# Designing a Minibinder Against the RelE Toxin, One Trial at a Time

The target is RelE, the toxin of an addiction module, from the Patescibacteria group; the chain used here may be one domain of it. RelE toxins are best known for cutting messenger RNA on the ribosome until a partner antitoxin restrains them. The binder is an 81-residue helical minibinder. Its structures and the outcomes below are all computed, and no experiment has yet tested whether any of these designs binds.

Target sequence: MYRVQFTESASKDLKKLDRRYLKAVNKALDKLADFPTVGKPLKGELQGFWKLRFSRYRIIYQIIERKLLIIVFEVRHRKDVYR

Starting binder sequence: QSKRLKKLMKKGAKKVKKLLKKVKGDKEATKLLKAARKALKSEDTKALLKAVRKMAPGFVDNSAYQEVIAIAIRVKDAEDQ

Structure prediction before any mutation:
Amino acid sequence: MYRVQFTESASKDLKKLDRRYLKAVNKALDKLADFPTVGKPLKGELQGFWKLRFSRYRIIYQIIERKLLIIVFEVRHRKDVYR
Amino acid sequence: QSKRLKKLMKKGAKKVKKLLKKVKGDKEATKLLKAARKALKSEDTKALLKAVRKMAPGFVDNSAYQEVIAIAIRVKDAEDQ
Repeated sequence: MYRVQFTESASKDLKKLDRRYLKAVNKALDKLADFPTVGKPLKGELQGFWKLRFSRYRIIYQIIERKLLIIVFEVRHRKDVYR
Repeated sequence: QSKRLKKLMKKGAKKVKKLLKKVKGDKEATKLLKAARKALKSEDTKALLKAVRKMAPGFVDNSAYQEVIAIAIRVKDAEDQ
């Protein structure tokens, strides 16, 4: 239902994504379009943004309800090196 | 760590400099992008996020704002890790 739009940075993230995860990415994006609140809202200084985890990746996005639009800012691999 | 964060901020500042061409003639956007670039050059994440929040009312129709916001998210994520 919601239209999904990507920033230039997010589009580049998708092009760098391992092709083995394309099916999972598409499934996550379809779910996001139907249920924008399926992710978790970010808090603090990034309040107003959302994150959705899928496979080894996460999506950072905002929901623009008045336009039925989701803007994806980031699609990045979850790195365990920082834990 | 701090080296990775510094690299991200330097790359971000270069990208914002290029984005300034996209907003030529828009005085408010120029002010905000310049503030974001200054924050990135001085490694001041709080100033960067302050500039980004001022972009919030107009970002949906402003691709330059969207890219600065994307940079700020990446910088904040790197800082928190």

The site on the target mixes greasy and charged surface. Its strands offer I60, I64, I71 and F73, with L46 and F49 on nearby loops. Around them sit acids (E8, E45, E74) and bases (K12, R58, K67, R76). A binder here has to satisfy both characters at once.

Each trial changes the template, meaning the best design so far. A swap that outperforms it joins the template; otherwise the template stays as it is.

## Trial 1: F59->M

What happens when F59, in the binder's loop between helices 3 and 4, becomes methionine? The swap outperforms the template in silico, so M59 is carried forward. F59 lies against the target's Q62, I64, I71 and F73, and M59 keeps all of these but I64. Elsewhere, the binder's V60 loses I71 and its Q81 loses Y82. Methionine is still greasy enough for this patch, but a shorter contact list doesn't explain a gain.

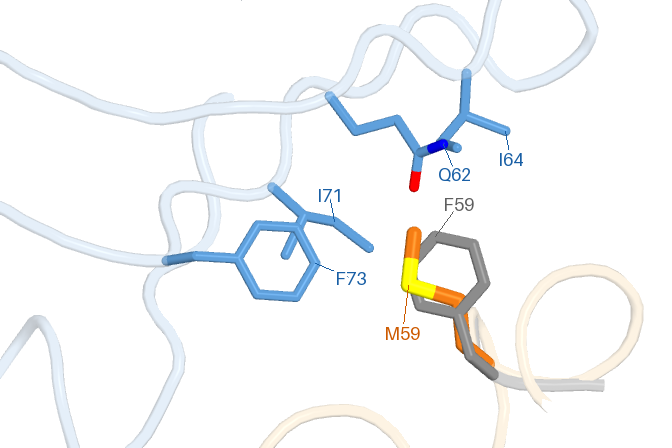
Close-up of F59->M, with the old side chain in gray, the new one in orange and the target's Q62, I64, I71 and F73 in blue. Here and below, any dashes link polar atoms that lie close in one sampled model; the text counts only contacts that most of the models share.

## Trial 2: I69->L

Can I69, on helix 4, give way to leucine, an equally greasy side chain of the same size? In silico, the swap underperforms by a wide margin, and the template keeps I69. Both side chains rest on the target's F49 and F73. The binder's D61 even gains a salt bridge with the target's K67, while M59 loses F73. Since size and greasiness match, the difference in branching may matter here, though the contacts barely show why.

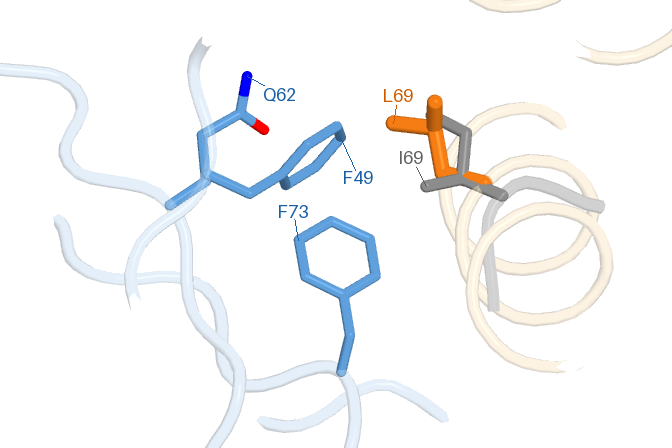
Close-up of I69->L with the target's F49, Q62 and F73.

## Trial 3: R4->W and E67->I

Two charged residues turn hydrophobic together: R4 on helix 1 becomes tryptophan and E67 on helix 4 becomes isoleucine. How does the pair fare? It falls far short of the template in silico, and both swaps are dropped. R4 sits near the target's R76, a like charge, and W4 finds no lasting contact. E67's side chain hydrogen-bonds to the backbone of the target's E8 and S9, while I67 only grazes E8. Isoleucine's side chain can't form hydrogen bonds, which may contribute, but the pair doesn't show which swap does the damage.

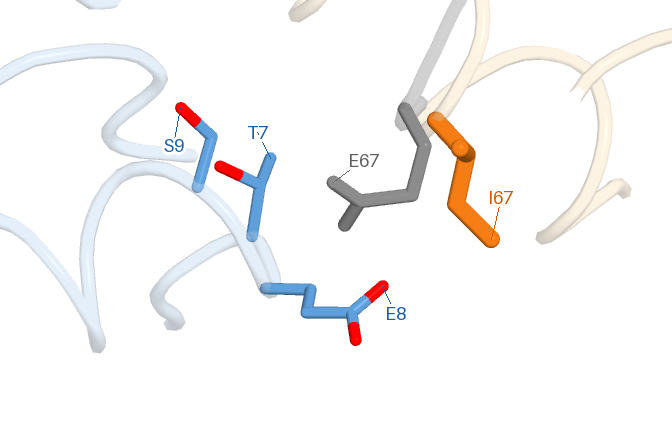
Close-up of E67->I with the target's T7, E8 and S9.

## Trial 4: P57->G

Does it matter if P57, in the loop after helix 3, becomes glycine? The swap performs level with the template in silico, so P57 stays. Neither residue has a steady contact with the target, which fits the flat result. The one change is elsewhere: the binder's D77 loses its salt bridge with the target's R76.

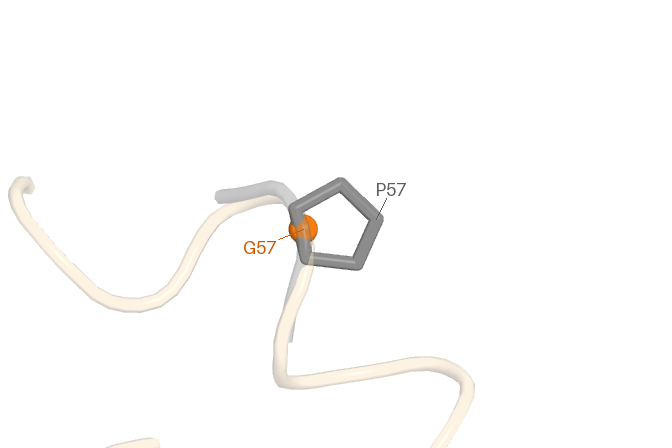
Close-up of P57->G, where no target residue is close enough to be drawn.

## Trial 5: K76->L

What if K76, on helix 4, trades its positive charge for leucine? The swap underperforms heavily in silico, and the template keeps its lysine. K76 forms a salt bridge with the target's E45 and lies along both E45 and L46. L76 holds on to L46 alone. Leucine has no charge to offer the acid, a likely reason for the drop.

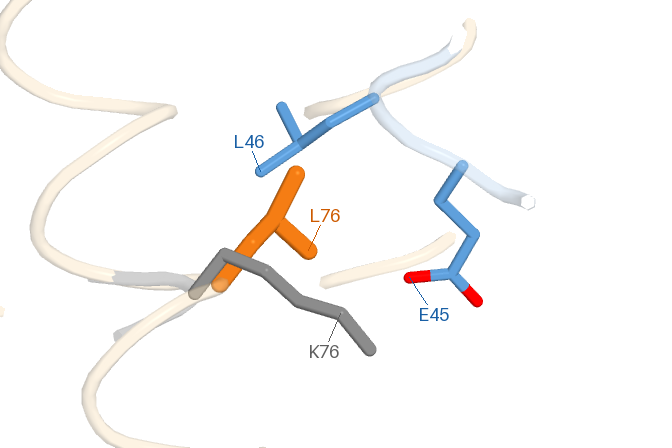
Close-up of K76->L with the target's E45 and L46.

## Trial 6: A56->V

And if A56, near the end of helix 3, grows into valine? The larger side chain outperforms the template in silico, and V56 is carried forward. A56 makes no steady contact, whereas V56 reaches the target's F49. Extra greasy surface against an aromatic ring is a plausible source of the gain.

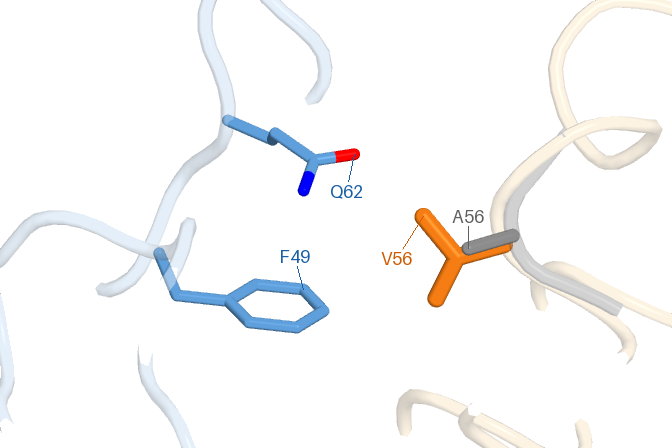
Close-up of A56->V with the target's F49 and Q62.

## Trial 7: R53->K and M59->P

How does the template take two swaps at once, R53 to lysine on helix 3 and M59 to proline in the loop? Badly: the pair underperforms by a wide margin in silico, and neither swap is kept. R53's side chain hydrogen-bonds to the backbone of the target's E45, and K53 has no steady contact. M59 covers Q62, I71 and F73, and P59 touches none of them. The binder's E67 gains a hydrogen bond to S9, evidently not enough to compensate. Proline is smaller and more rigid than methionine, which may explain the lost cover, but the two swaps can't be separated.

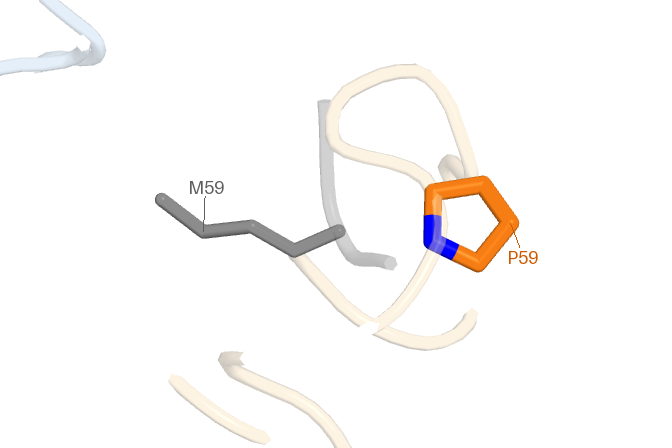
Close-up of M59->P, with the old binder laid onto the new pose and no target residue close enough to be drawn.

## Trial 8: R4->V

With R4 on helix 1 changed to valine and nothing else touched, where does the design land? It ranks about even with the template in silico, so R4 remains. In this template R4 merely sits near the target's R76, and V4 makes no lasting contact. The binder's R74 now lies against R76. Removing one of two like charges may offset the loss of a long side chain.

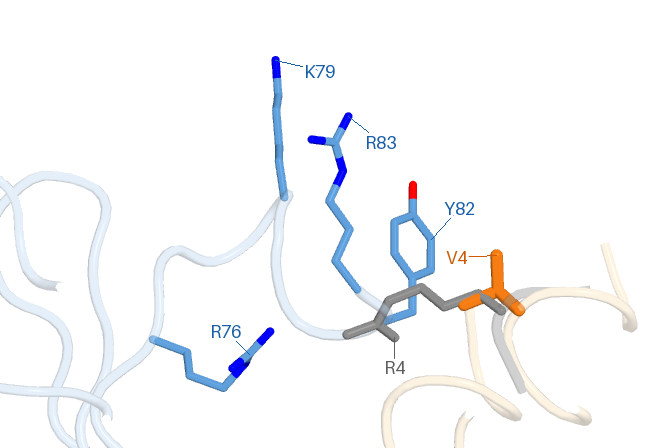
Close-up of R4->V with the target's R76, K79, Y82 and R83.

## Trial 9: V56->I and K76->R

Both swaps here are conservative: V56 on helix 3 becomes isoleucine, and K76 on helix 4 becomes arginine. Is the template indifferent to them? No, the pair underperforms in silico, though less severely than many, and the template is unchanged. I56 still meets the target's F49. R76 on the binder keeps L46 but loses the salt bridge with E45, even though arginine is also positive. That loss may contribute, but the pair leaves the cause open.

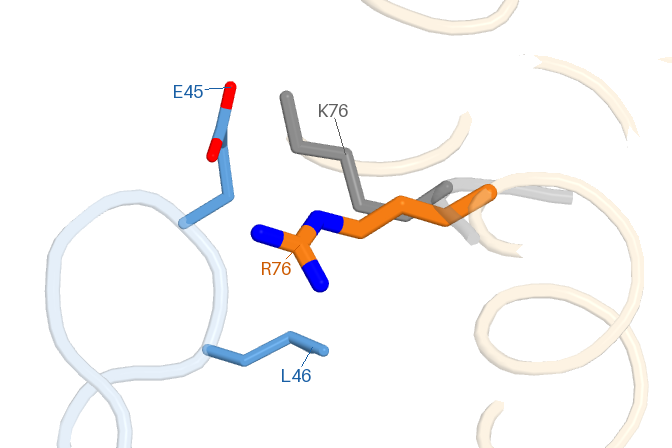
Close-up of K76->R with the target's E45 and L46.

## Trial 10: Q66->R

Can Q66, at the start of helix 4, become arginine? The result is a near tie with the template in silico, and Q66 stays. Q66 makes only faint contact with the target's Q5, T7, I71 and F73. R66 settles against I71, and the neighboring E67 picks up T7. A positive charge gains little from greasy I71, which may be why the added contact brings no benefit.

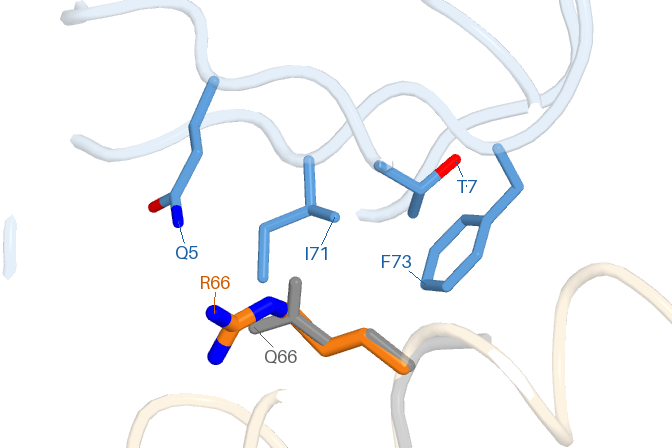
Close-up of Q66->R with the target's Q5, T7, I71 and F73.

## Trial 11: L49->R and R74->L

What follows when L49 on helix 3 becomes arginine while R74 on helix 4 becomes leucine? The pair underperforms by a large margin in silico, and the template keeps L49 and R74. R49 stays against the target's E45 and adds a salt bridge to it, but the binder's K76 loses its own. L74 lies against the target's R76, where R74 was only a nearby like charge. Two positive side chains may be competing for one acid, though the contacts don't account for so large a drop.

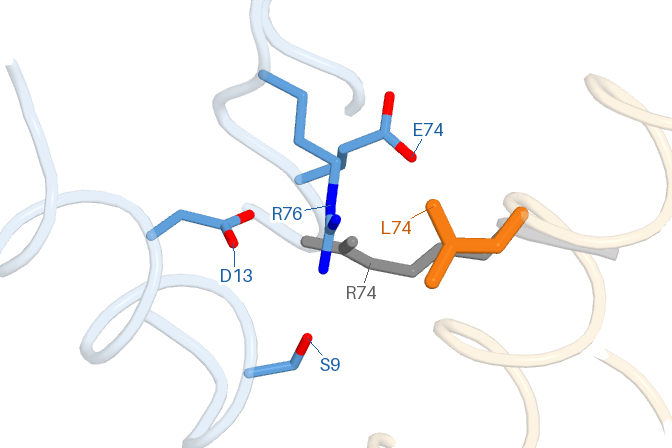
Close-up of R74->L with the target's S9, D13, E74 and R76.

## Trial 12: I73->M and Q81->Y

Suppose I73 on helix 4 becomes methionine and Q81, in the tail, becomes tyrosine: does the design hold up? It doesn't; the pair underperforms badly in silico and is set aside. I73 sits among the target's F49, I60 and F73. M73 trades F73 for L46. Position 81 has no steady contact before or after, and the binder's R74 gains a hydrogen bond to S9. Methionine's longer, unbranched chain may fit less well here, but the contact changes look too small to explain the fall.

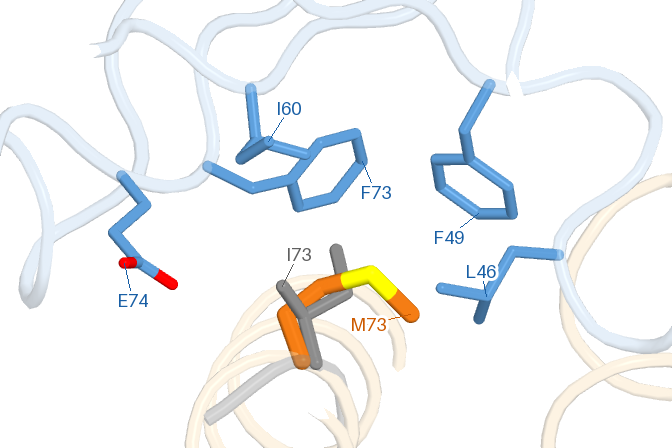
Close-up of I73->M with the target's L46, F49, I60, F73 and E74.

## Trial 13: K15->R and L49->E

Now K15 on helix 1 becomes arginine and L49 on helix 3 becomes glutamate. Where does that leave the design? Far behind the template in silico, so both swaps go. Position 15 stays near the target's K12, like charge beside like charge, with either residue. E49 still lies against the target's E45, but as a second acid. That repulsion is a reasonable suspect, though the pair doesn't isolate it; M59 also loses I71.

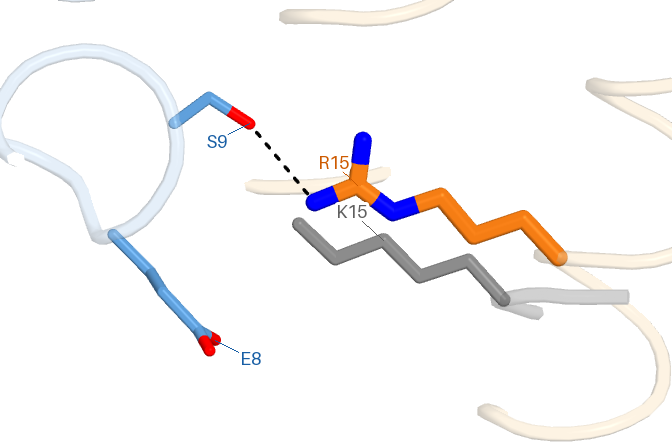
Close-up of K15->R with the target's E8 and S9.

## Trial 14: E67->L

What does E67, on helix 4, contribute when it alone changes, here to leucine? The swap underperforms by a wide margin in silico, and E67 stays. L67 still lies against the target's E8, but the side-chain hydrogen bonds to the backbone of E8 and S9 are gone. Leucine can't replace them, and that loss probably outweighs removing a negative charge from beside E8.

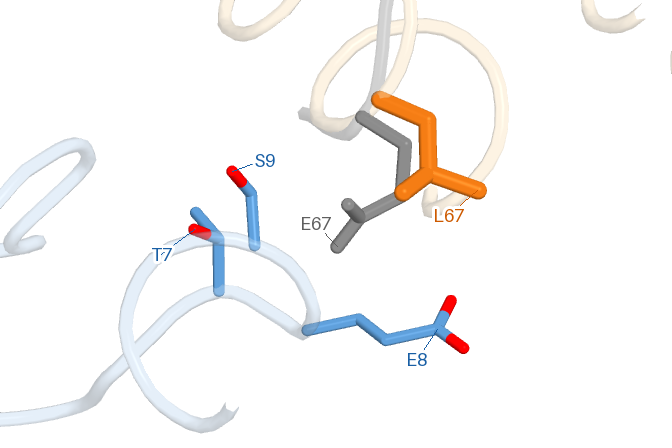
Close-up of E67->L with the target's T7, E8 and S9.

## Trial 15: I73->Q and D77->E

Two helix 4 positions change together: I73 becomes glutamine and D77 becomes glutamate. Does the interface survive? In silico the pair falls far below the template, which stays as it is. I73 sits among F49, I60 and F73; D77 forms a salt bridge with the target's R58 while lying near the acid E74. After the swaps, the model can't place the binder reliably, so the new contacts can't be read. Polar glutamine suits a greasy pocket poorly, which may matter, but the swaps aren't separated.

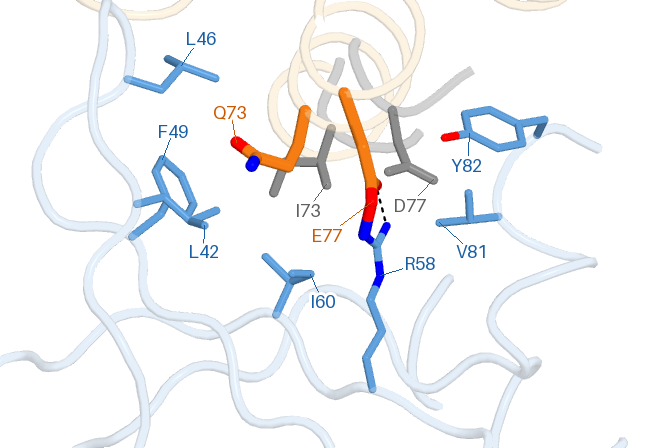
Close-up of I73->Q and D77->E with the target's L42, L46, F49, R58, I60, V81 and Y82.

## Trial 16: L49->Y and D77->S

How does the design respond when L49 on helix 3 becomes tyrosine and D77 on helix 4 becomes serine? The pair outperforms the template in silico, and both swaps are carried forward. Y49 stays against the target's E45. S77 replaces the salt bridge to R58 with a hydrogen bond. The binder's I73 gains L46, while K76 loses its salt bridge with E45 but remains in contact. Serine removes a negative charge from beside E74, which may help, though the credit can't be divided.

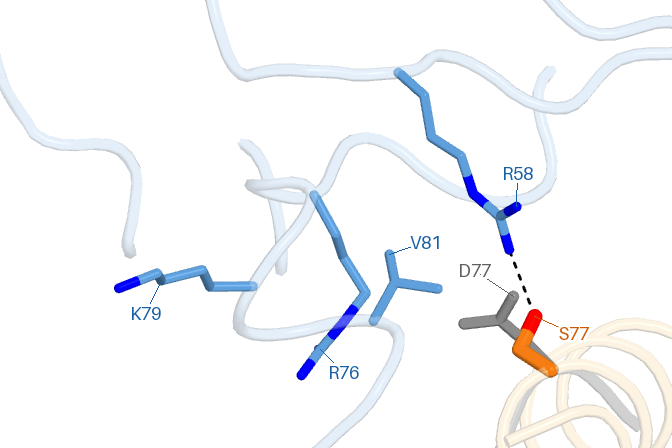
Close-up of D77->S with the target's R58, R76, K79 and V81.

## Trial 17: R4->Y and Y49->K

What if R4 on helix 1 becomes tyrosine and Y49 on helix 3 becomes lysine? This pair underperforms by a large margin in silico, and the template keeps R4 and Y49. In the current template, R4 lies against the target's Y82 and its side chain hydrogen-bonds to that residue's backbone. Y4 only brushes R76 and R83. K49 adds a salt bridge with E45, and the binder's R74 and K76 gain salt bridges with E74 and E45, while I73 loses L46. Losing R4's contacts may outweigh the new charge pairs, but neither swap is tested alone.

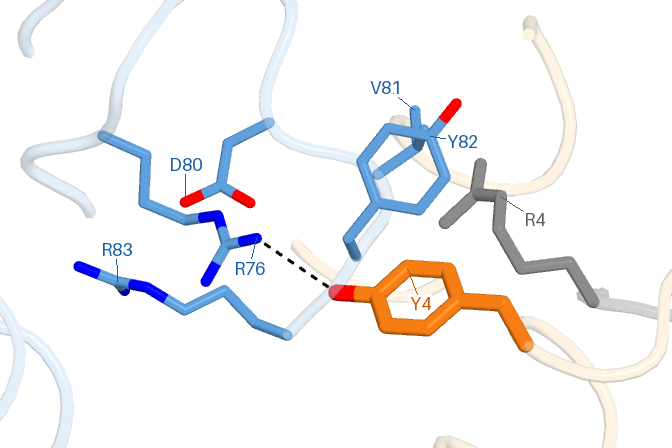
Close-up of R4->Y with the target's R76, D80, V81, Y82 and R83.

## Trial 18: M59->L and K76->Q

Can M59 in the loop become leucine while K76 on helix 4 becomes glutamine? The pair underperforms in silico, by a moderate margin, and neither swap is adopted. M59 covers Q62, I71 and F73; L59 keeps only F73. K76 touches E45 and L46; Q76 keeps only L46, and the binder's I73 loses F49. Glutamine has no charge to set against E45, a possible factor, but the blame can't be assigned.

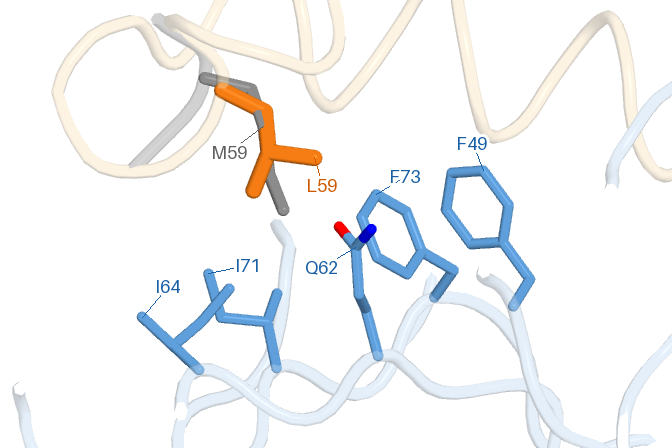
Close-up of M59->L with the target's F49, Q62, I64, I71 and F73.

## The final design

The best design is the template from trial 16. It carries F59->M, A56->V, L49->Y and D77->S, and it outperforms the starting design by a wide margin in silico.

Final binder sequence: QSKRLKKLMKKGAKKVKKLLKKVKGDKEATKLLKAARKALKSEDTKALYKAVRKMVPGMVDNSAYQEVIAIAIRVKSAEDQ

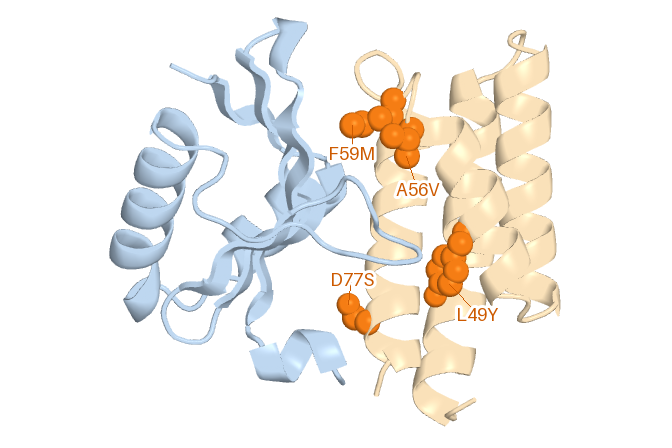
The whole final complex, with the target in pale blue, the binder in pale orange and the side chains that differ from the start shown as orange spheres.

## What this target wants from a binder

The predictions favor a greasy core ringed by well-placed polar groups. Facing the target's F49, I60, I71 and F73, the binder needs hydrophobic side chains at 56, 59, 69 and 73. Valine beats alanine at 56, and methionine beats phenylalanine at 59. Isoleucine is the choice at 69, where even leucine costs a great deal. It also looks best at 73, although methionine and glutamine were tried there only alongside other swaps.

Position 67 calls for glutamate, whose side chain hydrogen-bonds to the backbone of E8 and S9; leucine alone does heavy damage. Position 76 calls for lysine beside E45 and L46. Leucine there is clearly poor, while arginine and glutamine look unfavorable but came with partners.

At 49, next to E45, tyrosine is part of a successful pair, and arginine, glutamate and lysine all appear in pairs that fall far behind. An uncharged side chain is therefore the safer choice. Serine at 77 keeps a bond to R58 without placing an acid near E74, but its benefit isn't separated from that of Y49.

Some positions look forgiving: 57 accepts glycine and 66 accepts arginine with little change. R4 could become valine without loss in an earlier template, but it has since gained contacts with Y82, so it is worth keeping. The roles of R53, K15, R74 and Q81 remain unresolved, because each changed only with a partner.

The predictions advise against greasy replacements at 67 and 76, and against polar or rigid ones in the hydrophobic core, with more doubt there. They also caution against counting contacts: a new salt bridge at 49 accompanies large losses, while methionine at 59 improves the design with fewer contacts than phenylalanine.